Our target is a short-chain dehydrogenase.

Target sequence: MTTLNPFPKRYRPLETNLTDTPPLIIDTEANPQDILEAALQRIRASSELLQTLHCQSFKDGDVEDIPHITHALYLLTQDGCDLLKVAQQRMLNWKAPA

Starting binder: DDDDDDDDDDVDFRRFRKSGYPSARFAFLIIKALKNLDQSFIFLDKLFDELLKQAKGNKKKRKRLKKEKNKIKKTLKKQVKLARKEMKLV

This is the structural model for those sequences.
């Protein structure tokens, strides 16, 4: 071990960042309810988009329509799940009391 | 009154309440997010099944559709599995 905790504890970069200097981070010390609501907002948006596409009987479009859709779903789902993991870790910290 | 108020993950929700902290509201919202992930997975399968049916006879389009489906499905499956495992550790 070089140090006890050699990492930027407060800030967690999103997986969807593509660059070496990720501009999108989660403030893990933000209000935990706010983190959880942000996660739910994104995950629900992804679910509702898929439901809309299914209910509208989405039909043959340009070959690029599918990558556009799945890319949006990836961004929403991955970002939402990154936020959700932070919220879950906040819950575990509360549960590990003495 | 309504008899359809809590049917699926009550046991997991109650375990969070027994821990005393965090609030039951936090646990409920996490479970709700997990249910939305499950729904995304279900509708994703349905959407791509229809798209693949529409692309019968078009090898290039079907290969592209399978690639795109696998890419996003891998993400959803991994996240649902990890999130549910974390809930059981509580």
């Amino acid at each position: 071990m070089t140090t006890l905790n050699p990492f930027p504890k407060r800030y967690r970069p999103l997986e969807t960042n593509l660059t070496d200097t990720p501009p999108l981070i989660i403030d893990t010390e933000a209000n935990p309810q706010d983190i959880l609501e942000a996660a739910l907002q994104r995950i629900r948006a992804s679910s509702e988009l898929l439901q809309t596409l299914h209910c509208q009987s989405f039909k043959d479009g340009d070959v690029e329509d599918i990558p556009h859709i799945t890319h949006a779903l990836y961004l929403l789902t991955q970002d939402g799940c990154d936020l959700l993991k932070v919220a879950q870790q906040r819950m575990l910290n509360w549960k590990a009391p003495a | 009154d309504d008899d359809d108020d809590d049917d699926d993950d009550d046991v997991d929700f109650r375990r969070f309440r027994k821990s005393g902290y965090p609030s039951a509201r936090f646990a409920f919202l996490i479970i709700k997010a997990l249910k939305n992930l499950d729904q995304s997975f279900i509708f994703l399968d349905k959407l791509f099944d229809e798209l693949l049916k529409q692309a019968k006879g078009n090898k290039k389009k079907r290969k592209r559709l399978k690639k795109e489906k696998n890419k996003i499905k891998k993400t959803l499956k991994k996240q649902v599995k990890l999130a549910r495992k974390e809930m059981k550790l509580v």

Every structure and outcome here is computed, so better and worse refer to predicted interface scores, not measured affinities.

## Mutant 1

We begin with L29F, L51F and Q54K in the binder's first helix. L29 rests on the target's L36, L51 meets its F58 and I66, and Q54 touches its K59 while hydrogen-bonding to the F58 backbone. Predicted affinity is far lower than for the starting design, which remains our reference. No reliable binding arrangement emerges, so we cannot single out a cause.

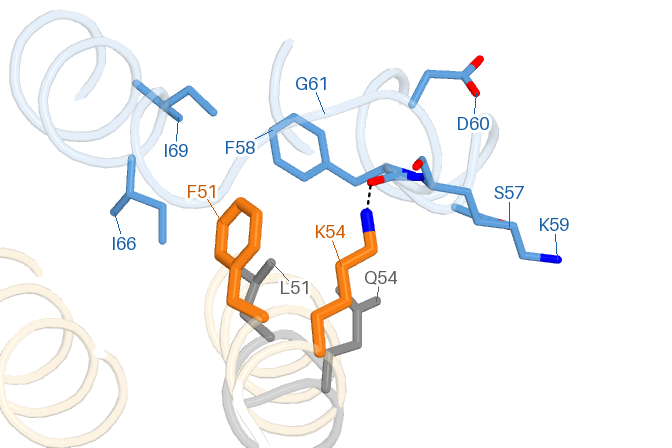
Q54K and L51F near target F58, K59 and I66, with old side chains gray, new ones orange and target residues blue. Dashes in these pictures mark polar contacts in a single prediction; the discussion ignores those that don't recur across predictions.

## Mutant 2

Next come P22I, F26N and A33M. The binder's loop residue P22 touches target M91 and W94. In the first helix, F26 covers target P32, Q33 and M91, and A33 meets target L84. By the score, this mutant is greatly inferior. Its placement is uncertain, though trading an aromatic ring for a small polar amide plausibly costs hydrophobic packing.

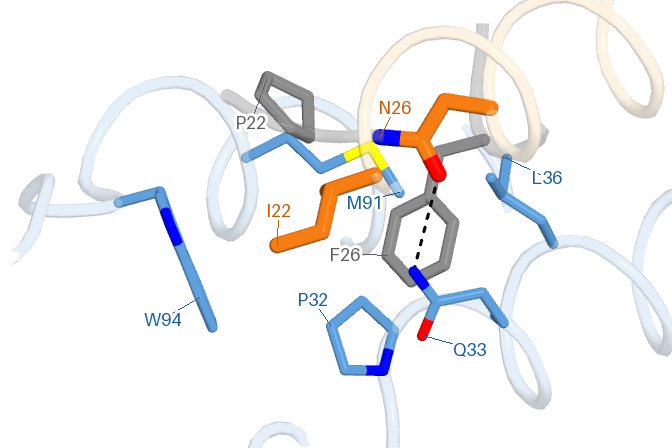
F26N and P22I beside target P32, Q33, M91 and W94.

## Mutant 3

Now consider N36F, F43Y and K78E. Binder N36 touches target R44, F43 lies against target L50, Q51 and H54, and K78, in the second helix, has no lasting partner. Predicted affinity is higher, and this mutant becomes the reference.

F36 spreads across target L40, I43, R44 and S47, with a backbone hydrogen bond to S47. Y43 keeps the same neighbors, and E78 stays unengaged. The ring's broader hydrophobic coverage is the likeliest explanation, although the replacements are not tested separately.

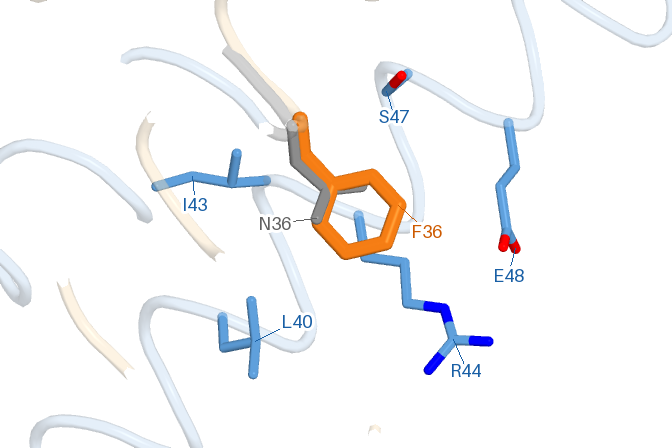
N36F among target L40, I43, R44 and S47.

## Mutant 4

Here we try K46R, Q54R and A83I. Binder K46 leans on target H54, Q54 bonds to the target's F58 backbone, and A83 makes a backbone hydrogen bond to target Q88. The result is far inferior by the score.

Those contacts survive, while R54 adds a bond to the target's S57 backbone and I83 reaches target C81 and L84. Binder R64 loses its salt bridge to target E64, but the contacts hardly explain so large a drop.

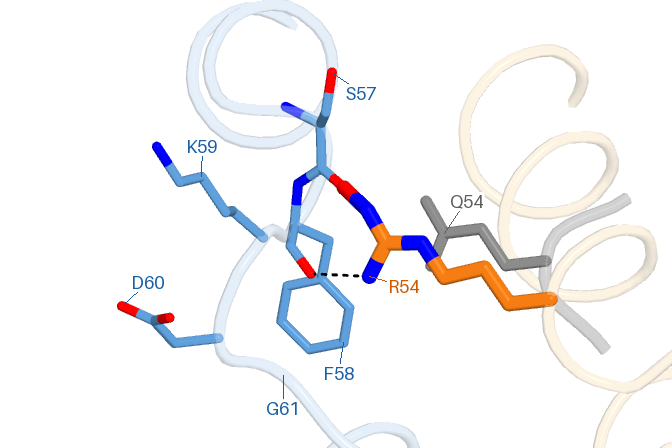
Q54R beside target S57, F58 and K59.

## Mutant 5

This mutant combines Q54A, R64Q and E68D. Besides Q54's backbone bond, these positions supply R64's salt bridge to target E64 and E68's contacts with target I66, P67 and T70. Predicted affinity ends up much lower.

A54 touches target F58 without the hydrogen bond, Q64 has no steady partner, and D68 retains only target T70. Shorter side chains probably sacrifice both polar links and packing.

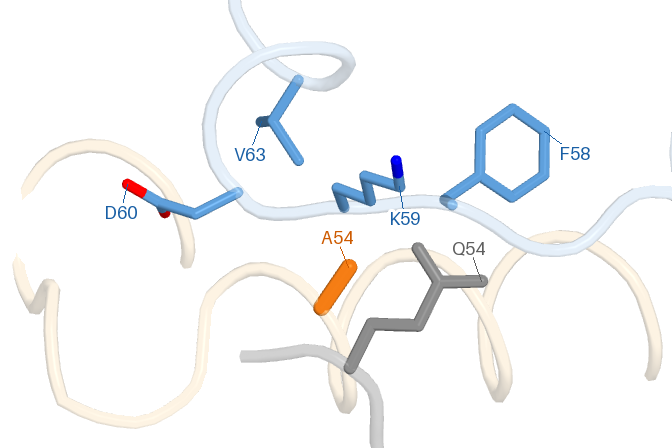
Q54A near target F58, K59 and D60.

## Mutant 6

We turn to L44R, L51K and Q54H. The binder's leucines contact target L50 and the F58–I66 patch, respectively, while Q54 bonds to the F58 backbone. The score puts this mutant far below the reference. The model finds no dependable pose; placing charges against hydrophobic surfaces is a plausible reason.

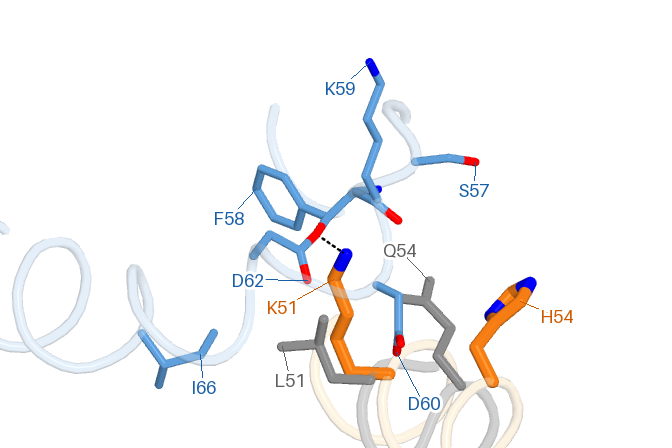
L51K and Q54H near target F58, K59 and I66.

## Mutant 7

The replacements are D1R and F36M. Binder D1 has no stable target contact, whereas F36 spans target L40, I43, R44 and S47. The outcome is a much lower predicted affinity.

R1 also finds no partner, and M36 touches only target R44, as asparagine did. This suggests that a flexible hydrophobic chain cannot stand in for the broad ring.

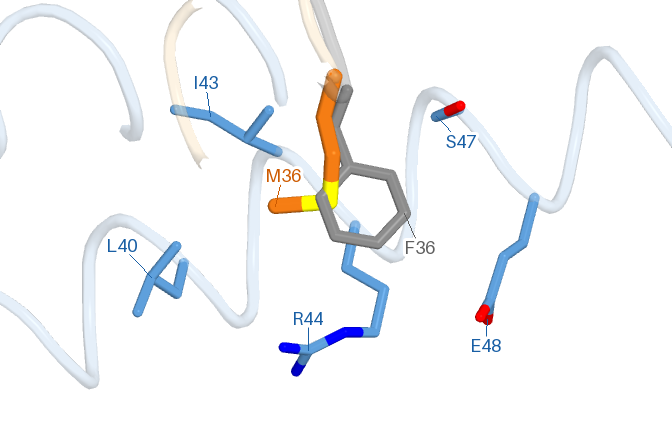
F36M facing target L40, I43, R44 and S47.

## Mutant 8

Take L37F and Q79L, one in each binder helix. L37 sits against target I43 and C81, and Q79 also touches C81. This pair proves far inferior by the score. With no trustworthy pose, we can only speculate that the larger ring crowds the interface or that glutamine's polar tip is missed.

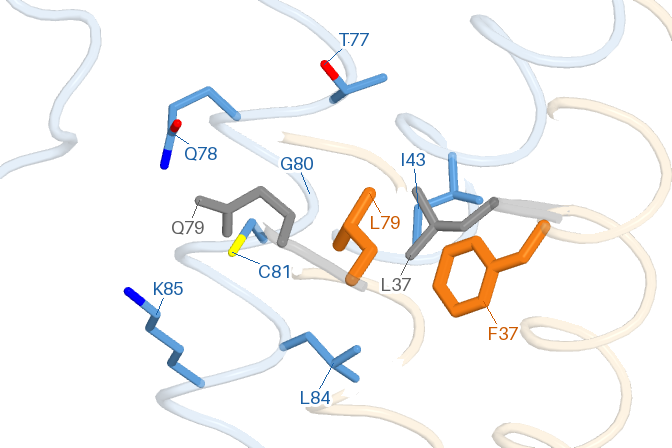
Q79L and L37F around target I43, T77 and C81.

## Mutant 9

Next are F16Y and E68I. The binder's loop residue F16 grazes target M91, while E68 contacts target I66 and P67 and hydrogen-bonds to T70. Predicted affinity falls sharply.

Y16 merely brushes target W94. I68 keeps its neighbors but cannot form the side-chain hydrogen bond, and binder L65 leaves target I66. These losses may contribute, though they do not settle the cause.

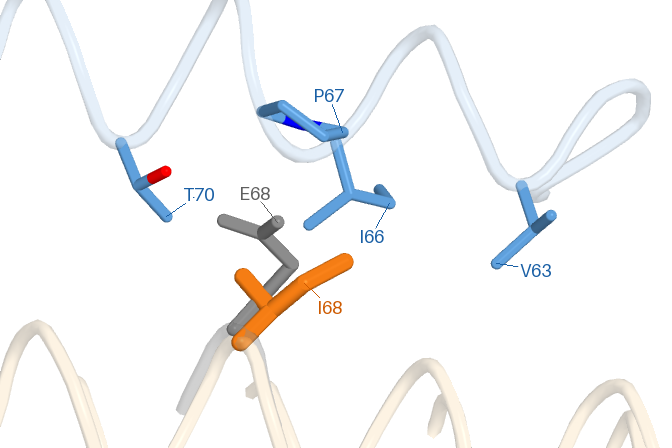
E68I against target I66, P67 and T70.

## Mutant 10

Now we make F26Y, A27K and L65I. Binder F26 covers target P32, Q33, L36, A87 and M91, A27 skims M91, and L65 meets target I66. The score is essentially unchanged, so we keep the reference.

Y26 holds target Q33, L36 and M91, K27 has no steady contact, and I65 still meets I66. Preserving aromatic and aliphatic character seems sufficient here. Binder E68's hydrogen bond to target T70 also disappears, so that bond looks dispensable.

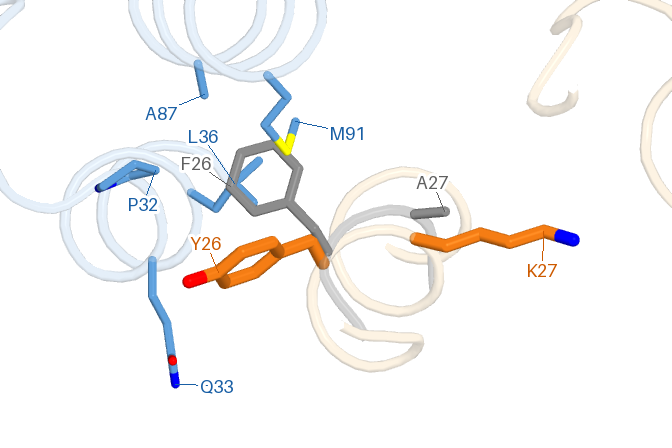
F26Y and A27K near target Q33, L36 and M91.

## Mutant 11

Consider L29E, L37I and E68D. Binder L29 touches target L36, L37 meets target I43 and C81, and E68 reaches target I66, P67 and T70. By the score, the mutant is markedly inferior.

E29 puts a charge against the target's hydrophobic L36, and I37 retains only I43. D68 again bonds to T70 but misses I66 and P67, which binder F48 and L65 compound by losing I66. Poorer hydrophobic packing is a reasonable explanation.

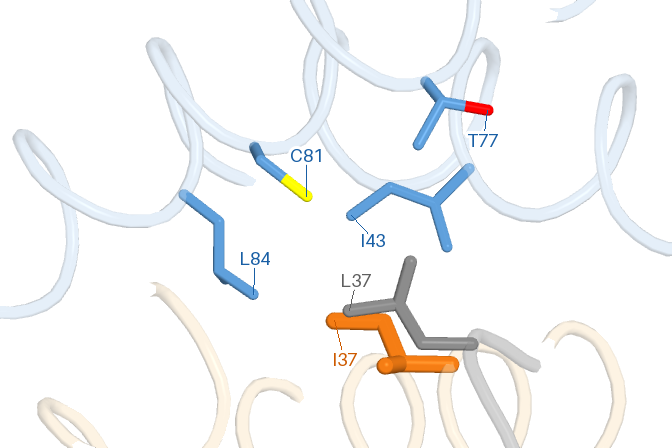
L37I between target I43, T77 and C81.

## Mutant 12

Here the replacements are K32G, A33R and L51M. Binder K32 lies on target L40, near the like-charged R44; A33 faces target L84; and L51 contacts target F58 and I66. Predicted affinity is far lower, and no convincing complex forms. Glycine may destabilize the helix, and arginine may fit poorly in alanine's small hydrophobic site.

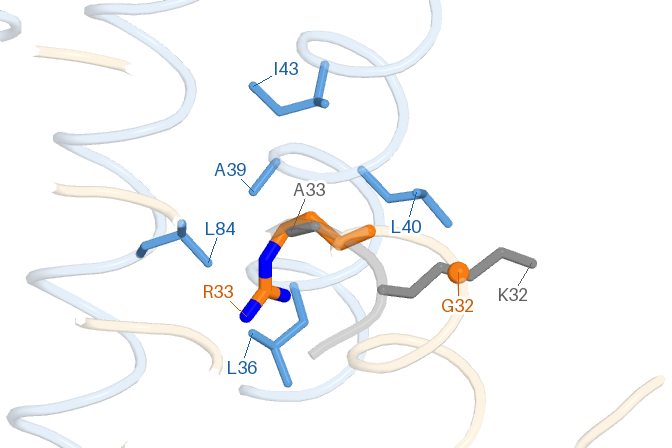
A33R and K32G near target L36, L40 and L84.

## Mutant 13

We try F26L, F36M and L65A. The binder's rings cover the target patches around M91 and I43, respectively, and L65 touches target I66. This combination scores far worse than the reference. Its pose is unresolved, but each replacement reduces hydrophobic bulk, and F36M has already accompanied a large drop.

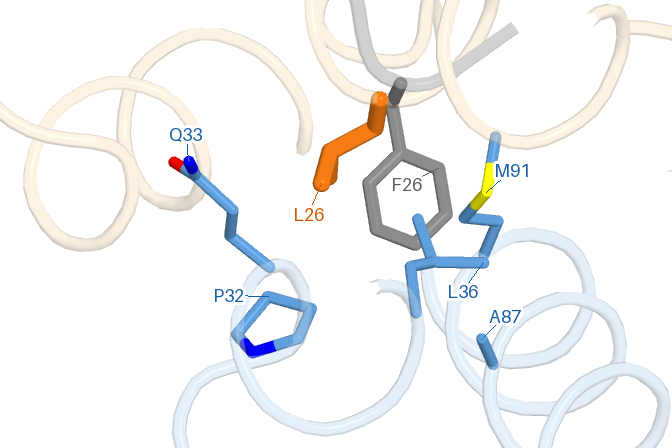
F26L near target P32, L36 and M91.

## Mutant 14

Next come F36Y, L44V and L51F. Binder F36 spans target L40, I43, R44 and S47, L44 meets target L50, and L51 touches target F58 and I66. Predicted affinity stays about level, and the reference stands.

Y36 covers the same residues without the backbone bond, supporting the idea that the ring matters most. V44 keeps target L50, and F51 additionally reaches target D60 and I69. Phenylalanine can apparently fit at 51, so it need not explain the first mutant's decline.

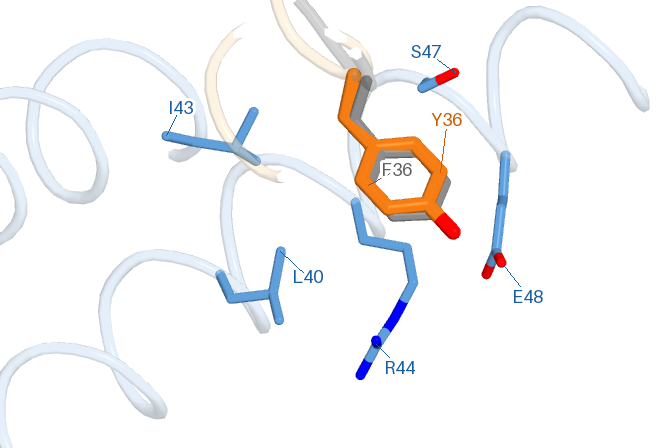
F36Y over target L40, I43, R44 and S47.

## Mutant 15

Now take L29I and E50K, both in the binder's first helix. L29 touches target L36, while E50 has no persistent partner. The mutant is far superior by the score and becomes our reference.

I29 contacts target L36, E37 and L40, and K50 hydrogen-bonds to the backbone of target H54 and Q56. Branched isoleucine may fill its site better, while lysine can donate to backbone carbonyls as glutamate cannot. Either or both could account for the gain.

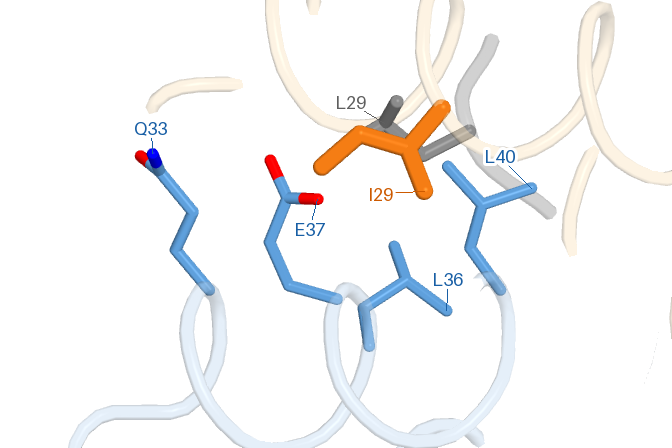
L29I against target L36, E37 and L40.

## Mutant 16

This mutant carries S40A, L51F and Q54A. Binder S40 touches target S47, L51 meets target F58 and I66, and Q54 bonds to the F58 backbone. Predicted affinity is much lower.

The binder shifts. A40 keeps target S47, F51 extends to target D62, V63 and I69, and A54 touches target K59 but loses the hydrogen bond. Since L51F was tolerated earlier, losing glutamine is a plausible cause, though not an isolated one.

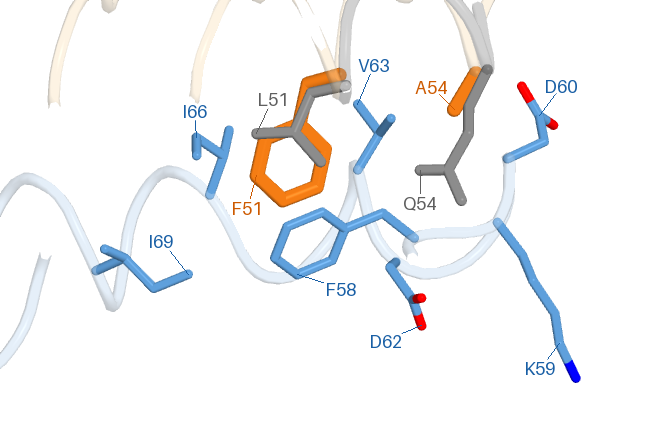
L51F and Q54A near target F58, K59 and I66.

## What the predictions favor

The best design is mutant 15, carrying L29I, N36F, F43Y, E50K and K78E. Its interface is confidently modelled, and its predicted affinity is far higher than the starting binder's.

Final binder: DDDDDDDDDDVDFRRFRKSGYPSARFAFIIIKALKFLDQSFIYLDKLFDKLLKQAKGNKKKRKRLKKEKNKIKKTLKEQVKLARKEMKLV

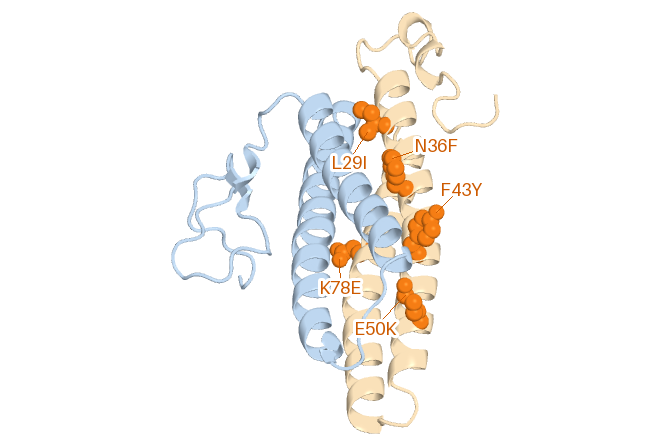
The final complex, with the target pale blue, the binder pale orange and side chains differing from the start as orange spheres.

The predictions favor a hydrophobic binder face with well-placed polar contacts. They favor aromatic rings at binder 26, against target L36 and M91, and at 36, against target L40 and R44. Isoleucine suits 29, leucine suits 37, and hydrophobic side chains at 44 and 51 cover target L50, F58 and I66.

For polar contacts, they favor binder K50 and Q54 bonding to the target backbone around H54 to F58, R64 pairing with target E64, and E68 reaching target I66, P67 and T70. Every mutant replacing Q54 or E68 scores far worse, although always alongside other replacements.

With that same caution, the predictions argue against charges at binder 29, 33, 44 and 51, glycine at 32, and removing either ring at 26 or 36.